# Editing a minibinder against a water stress and hypersensitive response domain-containing protein

Target, a water stress and hypersensitive response domain-containing protein (possibly one domain of it): MLEHFAKLDYCNNNNLFEGDVSMIAKRYLISTLALMLVYSAGCETIQETLNIRKPTARLTGLKFEEVKLDSAMLMFDVEIDNHYPVALPLTNFDYTLSSNAEKFLSGSSKSQTTVPAKSKQIVSLPAKINYMGMLKALKGVRPGSKIPYGAELGLSVDTPALGLIRLPLKKEGELVLPSISGTDINDIWNIIKPK

Starting binder, 82 residues: SVKEFIKLARSGKKSNRELLIMAYKQMAENKNDEKVFKVLSDIFTSLFIITKLDEDDEEYEDLYKDFKEDYKKALKKLEELQ

Computed backbone of the complex, before any changes:
């Protein structure tokens, strides 16, 4: 073993070889870097072991409901897995929707939903939408159009171990904007009839 | 009738709200004609949005112009179906 190290003749093909001090410094630097990586991984692993307890969540769906041209309700379907032995309050959420990298909708709302202890549930989070504001941001797109979207949802959860935390959720898909063609013609009259 | 609606719309004598109500009536009368109903729905939607614009909004002029153009295009399409 010492003879192999002392006879590093195969290093003759490597101009980085400038003597034993340079080789030792490289190895020491690599070892120090590896140790730092282990520390970072270890801290994250310990935090996950102690903290694990972060609930996991996934944005599973998004659609408009209660569609009228002057207002709409946007529904976020979120799957939440509560690993805690106590119920998890969902206190509020914020959201941003983009189409073709342009934000067209954002806002926040409070929630009164809780997820029972040690359970996995799908919850629907309603947001009332200013339809005119949305159309202003979606220049060139009209009611009834199908558009690509990227959604970012920040779900605020009150946890026993970490206090109030924000879970960032993302989903991409296609969304059909509210239109009149899905509304009963008689209901339209009640909206527009003279006073 | 659709032809009468187009004539009145092109006359320039009707307000946006009057045109909105007239478009609604044409939608009700033509709901079995899929192509005509779709174009009437586009006309109605453009006029409805225009009547809901806030005149104090700093973007009002741009939005009004944009949706009025949509209305004019849809009216032309309706006339071509006749």
């Amino acid at each position: 073993m010492l003879e192999h190290f002392a006879k590093l003749d195969y290093c003759n093909n490597n101009n980085l070889f400038e003597g034993d001090v340079s080789m030792i410094a490289k190895r020491y630097l690599i070892s120090t870097l590896a140790l730092m990586l282990v520390y970072s991984a270890g801290c994250e692993t310990i935090q996950e072991t102690l903290n694990i307890r972060k609930p996991t969540a996934r944005l599973t769906g998004l659609k408009f409901e209660e569609v009228k041209l002057d207002s709409a309700m946007l529904m976020f379907d979120v799957e939440i897995d509560n690993h805690y032995p106590v119920a998890l309050p969902l206190t509020n959420f914020d959201y941003t929707l983009s189409s073709n990298a342009e934000k067209f909708l954002s806002g926040s709302s409070k929630s009164q939903t809780t997820v029972p202890a040690k359970s996995k549930q799908i919850v629907s989070l309603p947001a009332k939408i200013n339809y005119m504001g949305m159309l202003k941001a979606l220049k060139g797109v009209r009611p009834g159009s199908k558009i690509p979207y990227g959604a970012e949802l920040g779900l605020s959860v009150d946890t026993p171990a970490l206090g109030l935390i924000r879970l960032p959720l993302k989903k991409e898909g296609e969304l059909v904007l509210p239109s009149i063609s899905g509304t009963d013609i008689n209901d339209i009259w009640n909206i527009i009839k003279p006073k | 009738s659709v032809k009468e609606f187009i004539k009145l719309a092109r006359s320039g004598k009707k307000s946006n709200r009057e045109l909105l109500i007239m478009a609604y009536k044409q939608m009700a009368e033509n709901k079995n004609d899929e192509k005509v109903f779709k174009v009437l729905s586009d006309i109605f939607t453009s006029l409805f949005i225009i009547t809901k614009l806030d005149e104090d909004d700093e973007e009002y002029e741009d939005l009004y112009k944009d949706f009025k153009e949509d209305y004019k295009k849809a009216l032309k399409k309706l006339e071509e179906l006749q």

Every structure and outcome here was computed, and none rests on a binding measurement.

Design 1. The binder edits A28->V and I43->V together gave a predicted gain. On helix 2, A28 had only grazed the target's I185, whereas the larger, branched valine rested against it, although the binder's neighboring M27 lost its own contact there. Position 43, on helix 3, made no lasting target contact with either side chain. Better nonpolar cover of I185 was the likelier explanation, but this pair could not separate the edits. Both were carried into the incumbent, the best design so far.

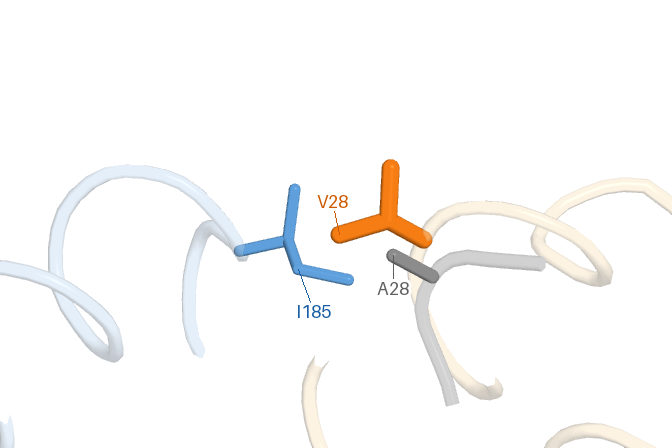
The binder's A28->V edit beside target I185, with the old side chain in gray, the new one in orange and the target in blue. Each close-up shows one of several predicted models, with close polar atoms joined by dashes; the discussion ignores those that don't recur across predictions.

Design 2. Combining L20->G on helix 2 with F37->W on helix 3 brought a large predicted loss. L20 had lain against the target's I192 and F37 against its I185, and the variant could not be placed reliably on the target. Glycine removes a side chain and tends to weaken a helix, while tryptophan needs more room than phenylalanine. Either could have been responsible, and neither was kept.

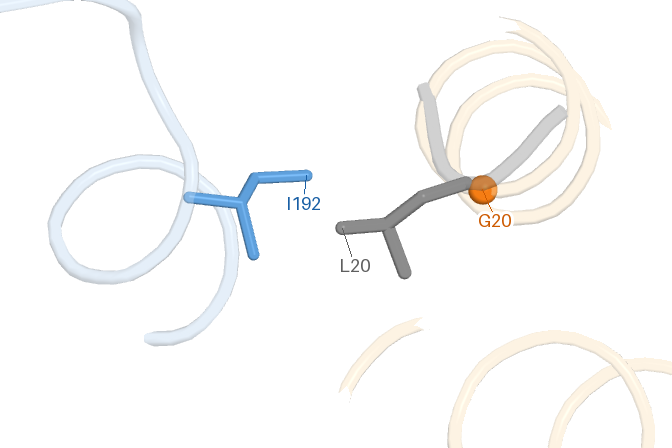
L20->G near target I192, with the variant laid onto the earlier design's pose.

Design 3. E34->K left predicted binding essentially unchanged. Neither side chain at this helix 3 position held a contact with the target, which probably explains why even a charge reversal mattered so little. The incumbent kept E34.

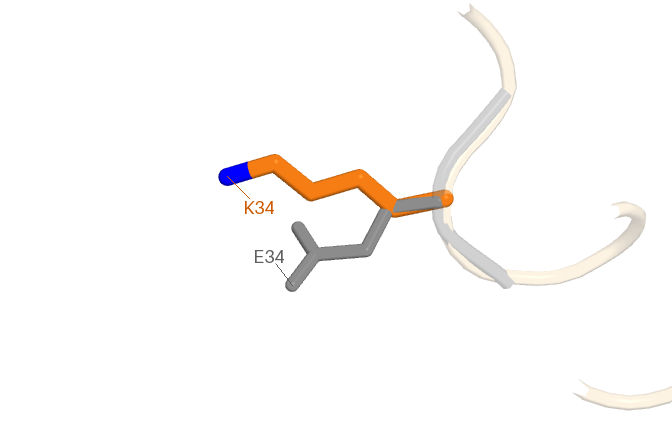
E34->K, with no target residue close enough to be drawn.

Design 4. S41->H on helix 3, paired with D66->Y on helix 4, was predicted to destabilize the complex. In the incumbent, S41 only brushed the target's I180 and S181, and D66 was just within reach of its R142. The variant's pose was too uncertain to read new contacts from. A ring may have crowded position 41, or removing a negative charge near the arginine may have cost something. The incumbent stood.

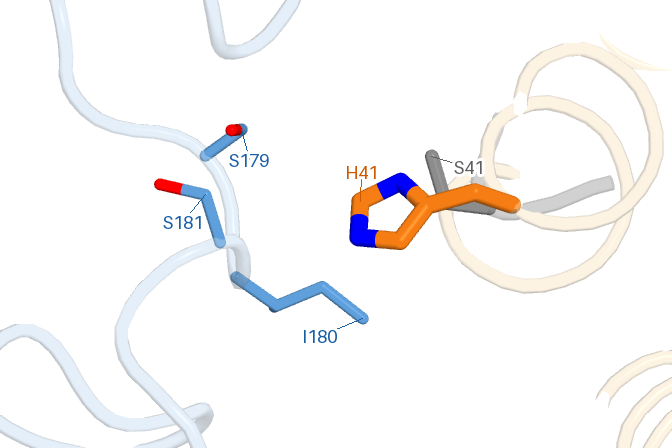
S41->H beside target S179, I180 and S181.

Design 5. With R17->Y, on helix 2, the prediction showed neither gain nor loss. Tyrosine, like arginine, hydrogen-bonded to the backbone of the target's I192, but the pose shifted. The binder's I21 gained contacts with target W189 and I192, and its D42 bonded to target S179. Meanwhile, binder I49, D57 and F67 lost their links to target P143, K136 and R142, respectively. These changes seem to have canceled, and R17 stayed.

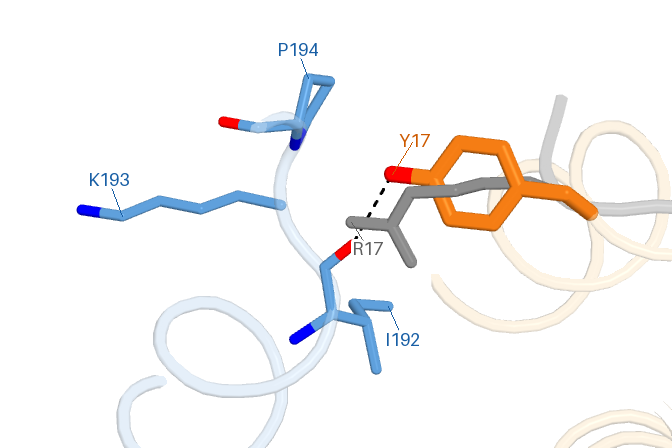
R17->Y beside target I192, K193 and P194.

Design 6. Y24->E was predicted to destabilize the complex severely. From helix 2, Y24 had spread its ring across the target's I185, I188, W189 and I192 and hydrogen-bonded to the backbone of I185. No dependable pose emerged with glutamate. It probably offered too little nonpolar surface for this helical patch, and burying its charge there would be costly. Y24 was retained.

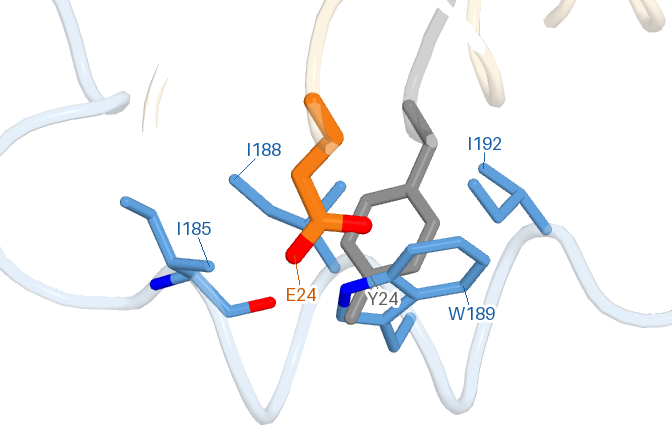
Y24->E facing target I185, I188, W189 and I192.

Design 7. F44->L, on helix 3, produced a predicted gain. Phenylalanine had touched the target's I180, I188 and I192, while leucine kept I188 and reached L69. Elsewhere, the binder's I21 settled against target W189 and I192, and its R17 bonded to the backbone of target K193. Binder T45 and I49 left target P143, and binder D57 lost its salt bridge to target K136. The smaller, still hydrophobic side chain may have let helix 2 seat more snugly. This design became the incumbent.

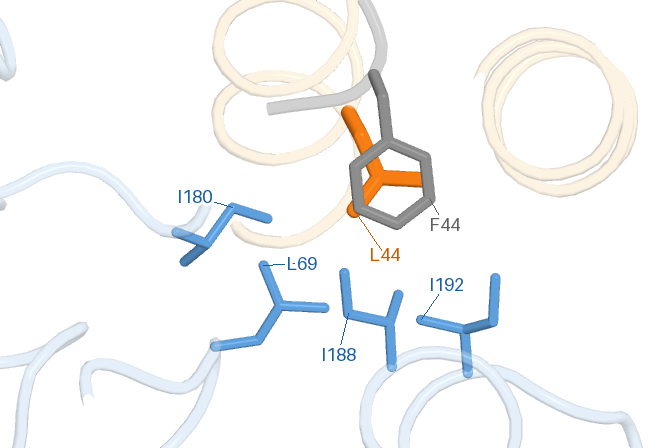
F44->L among target L69, I180, I188 and I192.

Design 8. A large predicted loss followed L20->Y. Leucine had nestled against the target's I192, and with tyrosine the binder had no convincing placement. Unlike the glycine in design 2, this edit came alone, so position 20 itself was sensitive. The site probably suited a medium-sized aliphatic side chain and could not accommodate a hydroxyl-bearing ring. The incumbent kept leucine.

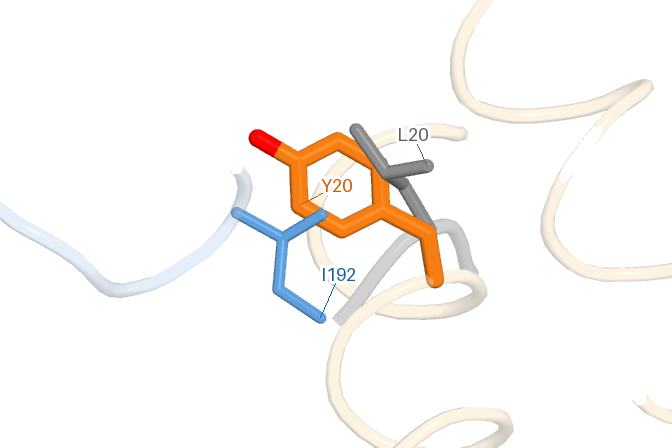
L20->Y beside target I192.

Design 9. S41->R registered as a predicted loss. Serine had by now come to rest against the target's I180, and arginine kept that contact, bonded to the I180 backbone and reached S181. New contacts also appeared for binder T45, E59 and D66. However, the binder's Y24 lost its hydrogen bond to target I185, and its I49 and F67 parted from target L135 and K136, respectively. A larger side chain may have gained local contacts by disturbing the wider fit. S41 remained.

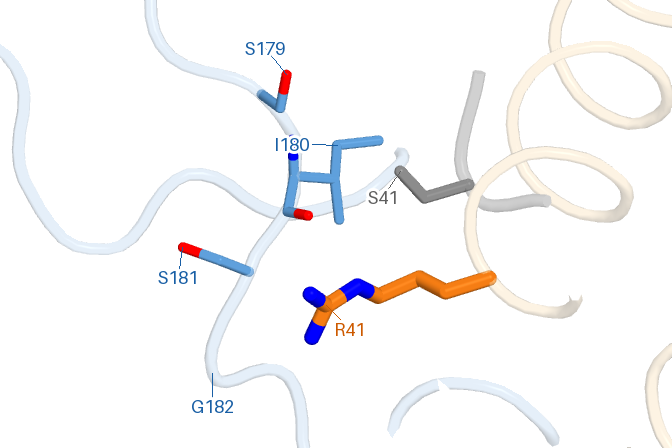
S41->R beside target S179, I180, S181 and G182.

Design 10. Y24->V was predicted to destabilize the complex greatly. The modelled pose was again unreliable, leaving no clear replacement for the tyrosine's contacts with target I185, I188, W189 and I192. Because valine is nonpolar, an unwelcome charge could not account for both this result and design 6. More likely, the position needed the reach and breadth of a ring, perhaps with its hydroxyl. The edit was dropped.

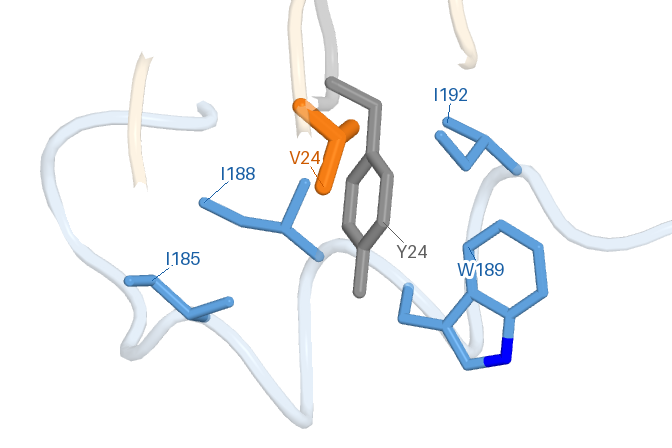
Y24->V facing target I185, I188, W189 and I192.

Design 11. Together, R17->K and I21->L on helix 2 made no appreciable difference to predicted binding. Lysine gave up the arginine's hydrogen bonds to the backbone of target I192 and K193. Leucine preserved the isoleucine's contacts with target W189 and I192 and added P194. The edits may have offset each other, or both may have mattered little. Neither was carried forward.

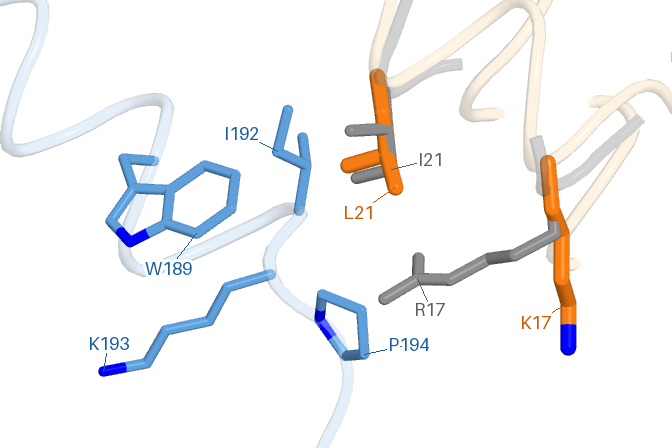
R17->K and I21->L beside target W189, I192, K193 and P194.

Design 12. R17->Y, this time with E55->Y on helix 3, was predicted to stabilize the complex. Y17 kept the bond to the target's I192 backbone, gave up the one to K193 and lay against P194, a good partner for an aromatic ring. Position 55 had no persistent target contact before or after. As the pose shifted, binder T45 touched target P143 and bonded to S181, and binder F48 traded target M132 for I180. Binder S41 and L44 left target I180 and L69, respectively. R17->Y alone had been neutral on an earlier incumbent, so neither edit could take sole credit. Both entered the incumbent.

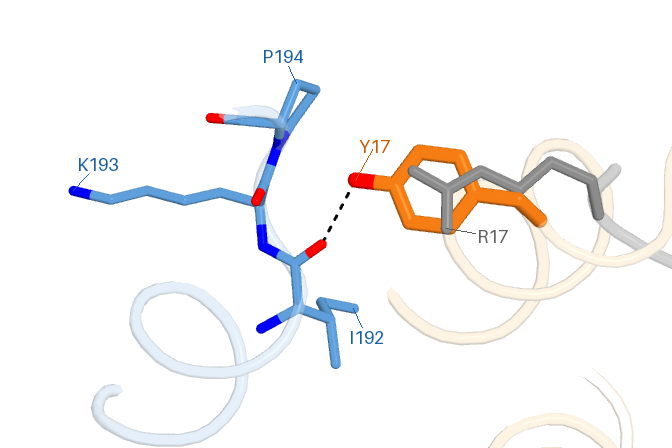
R17->Y beside target I192, K193 and P194.

Design 13. The pair Y24->F and T45->Y yielded a predicted loss. F24 covered the same target residues as tyrosine but had no hydroxyl to bond to the I185 backbone. On helix 3, Y45 kept target P143 and added Y131, L135 and I180, but lost the threonine's bond to S181. Among other changes, binder Y17 left target P194 and binder I49 left target M132. The missing hydrogen bonds or the added bulk could have outweighed the new nonpolar contacts. The incumbent was unchanged.

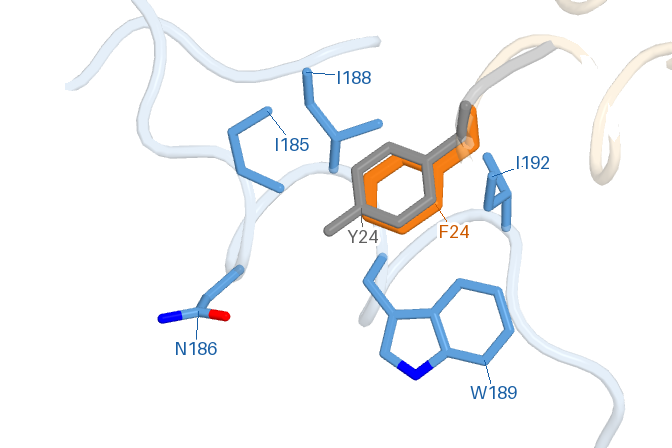
Y24->F facing target I185, N186, I188, W189 and I192.

Design 14. K65->Q was neutral in the prediction. This helix 4 position did not engage the target as either lysine or glutamine, so removing its charge apparently did little at the interface. K65 stayed.

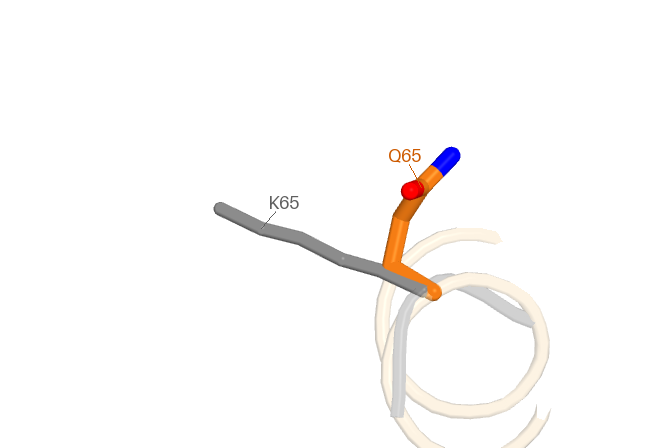
K65->Q, with no target residue near enough to be drawn.

Design 15. For T51->V, on helix 3, the result was a predicted gain. Threonine had formed no lasting target contact, whereas valine met L69 in a target loop. Valine has nearly the same shape, with a methyl in place of the hydroxyl, and probably made a better neighbor for that leucine. Binder Y17, F48 and I49 also gained contacts with target I192, K68 and P143, respectively, while binder E59 lost a salt bridge to target K136. V51 joined the incumbent.

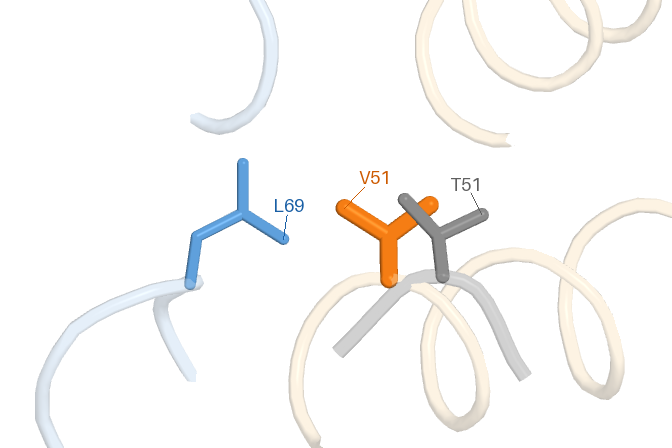
T51->V beside target L69.

Design 16. Y60->R, in a binder loop, left predicted binding about where it was. Arginine preserved the hydrogen bond to the target's N130 and the contact with M132. It no longer lay against target G133 and K136, and it put a positive charge near that lysine. The contacts did not explain why this cost so little. The incumbent kept Y60.

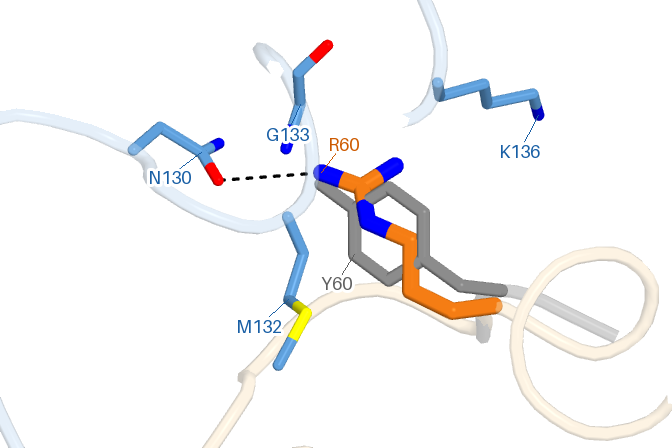
Y60->R beside target N130, M132, G133 and K136.

Design 17. V28->A was predicted to destabilize the complex. Alanine only skimmed the target's I185, which valine had covered, and binder V51 lost target L69. New contacts from binder I49 to target L135 and from binder E59 to target K136, including a salt bridge, did not compensate. This single reversal isolated the value of V28 and supported the idea that it had helped in design 1. Valine was retained.

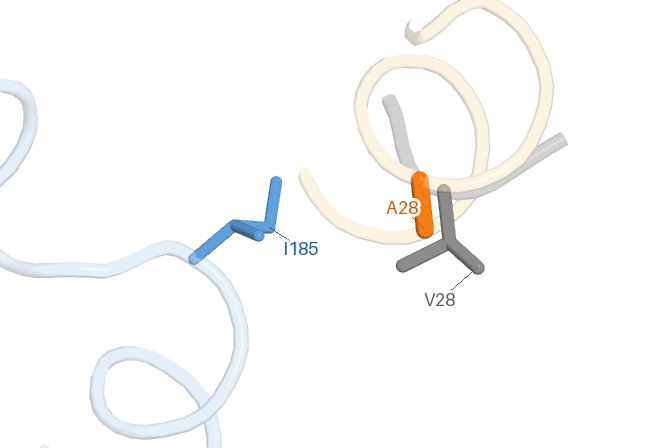
V28->A beside target I185.

Design 18. S41->N resulted in a large predicted loss. Asparagine pressed against the target's S181, which serine had only grazed, but binder T45 lost its bond to S181 and binder L63 parted from target K136. As with histidine and arginine, a larger side chain may have disturbed the fit, although the contacts did not explain why this loss was so great. The incumbent kept S41.

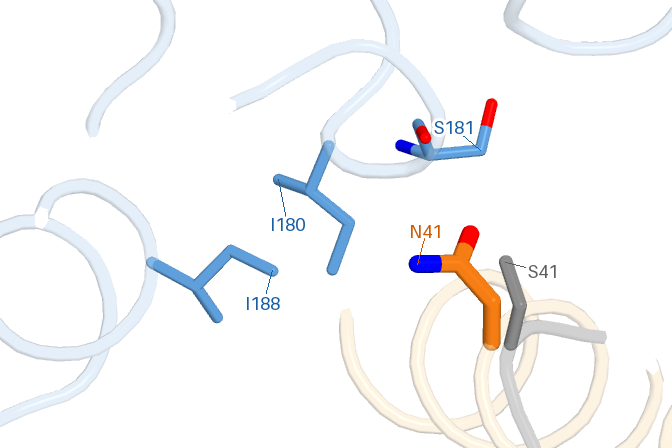
S41->N beside target I180, S181 and I188.

The best design overall was design 15, a large predicted gain over the start, with a confidently modelled interface. It carried R17->Y, A28->V, I43->V, F44->L, T51->V and E55->Y.

Final binder: SVKEFIKLARSGKKSNYELLIMAYKQMVENKNDEKVFKVLSDVLTSLFIIVKLDYDDEEYEDLYKDFKEDYKKALKKLEELQ

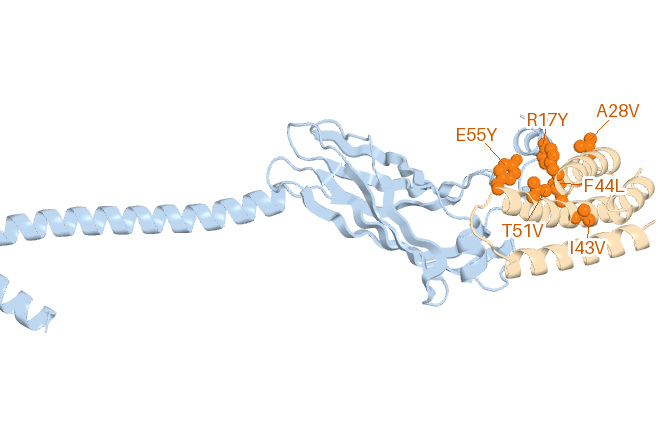
The whole final complex, with the target in pale blue, the binder in pale orange and the side chains that differ from the start as orange spheres.

The predictions favored a binder that covered the target's nonpolar I185, I188, W189 and I192 with well-fitted side chains. On the binder, that meant tyrosine at 24, with a broad ring and a hydrogen bond to the target backbone, along with leucine at 20 and valine over alanine at 28. Leucine was preferred to phenylalanine at 44, and position 17 accepted arginine or tyrosine.

A second nonpolar area, around target L69, favored valine over threonine at binder position 51. In the final model, binder F48, K52 and Y55 also met L69, and K52 bonded to the backbone of that loop. Binder I49, L53, L63 and F67 covered the region around target M132, L135 and P143, while binder D70 formed a salt bridge with target R142. Apart from Y55, these residues were never edited, so their ideal side chains remained unknown.

The predictions argued against a short or charged side chain at binder position 24, tyrosine at 20, and enlarging the serine at 41. Changing charge at 34 or 65, which made no target contact, offered nothing. Extra contacts at one position did not guarantee a predicted gain, and the favored designs paired modest nonpolar improvements with an intact hydrogen bond from Y24.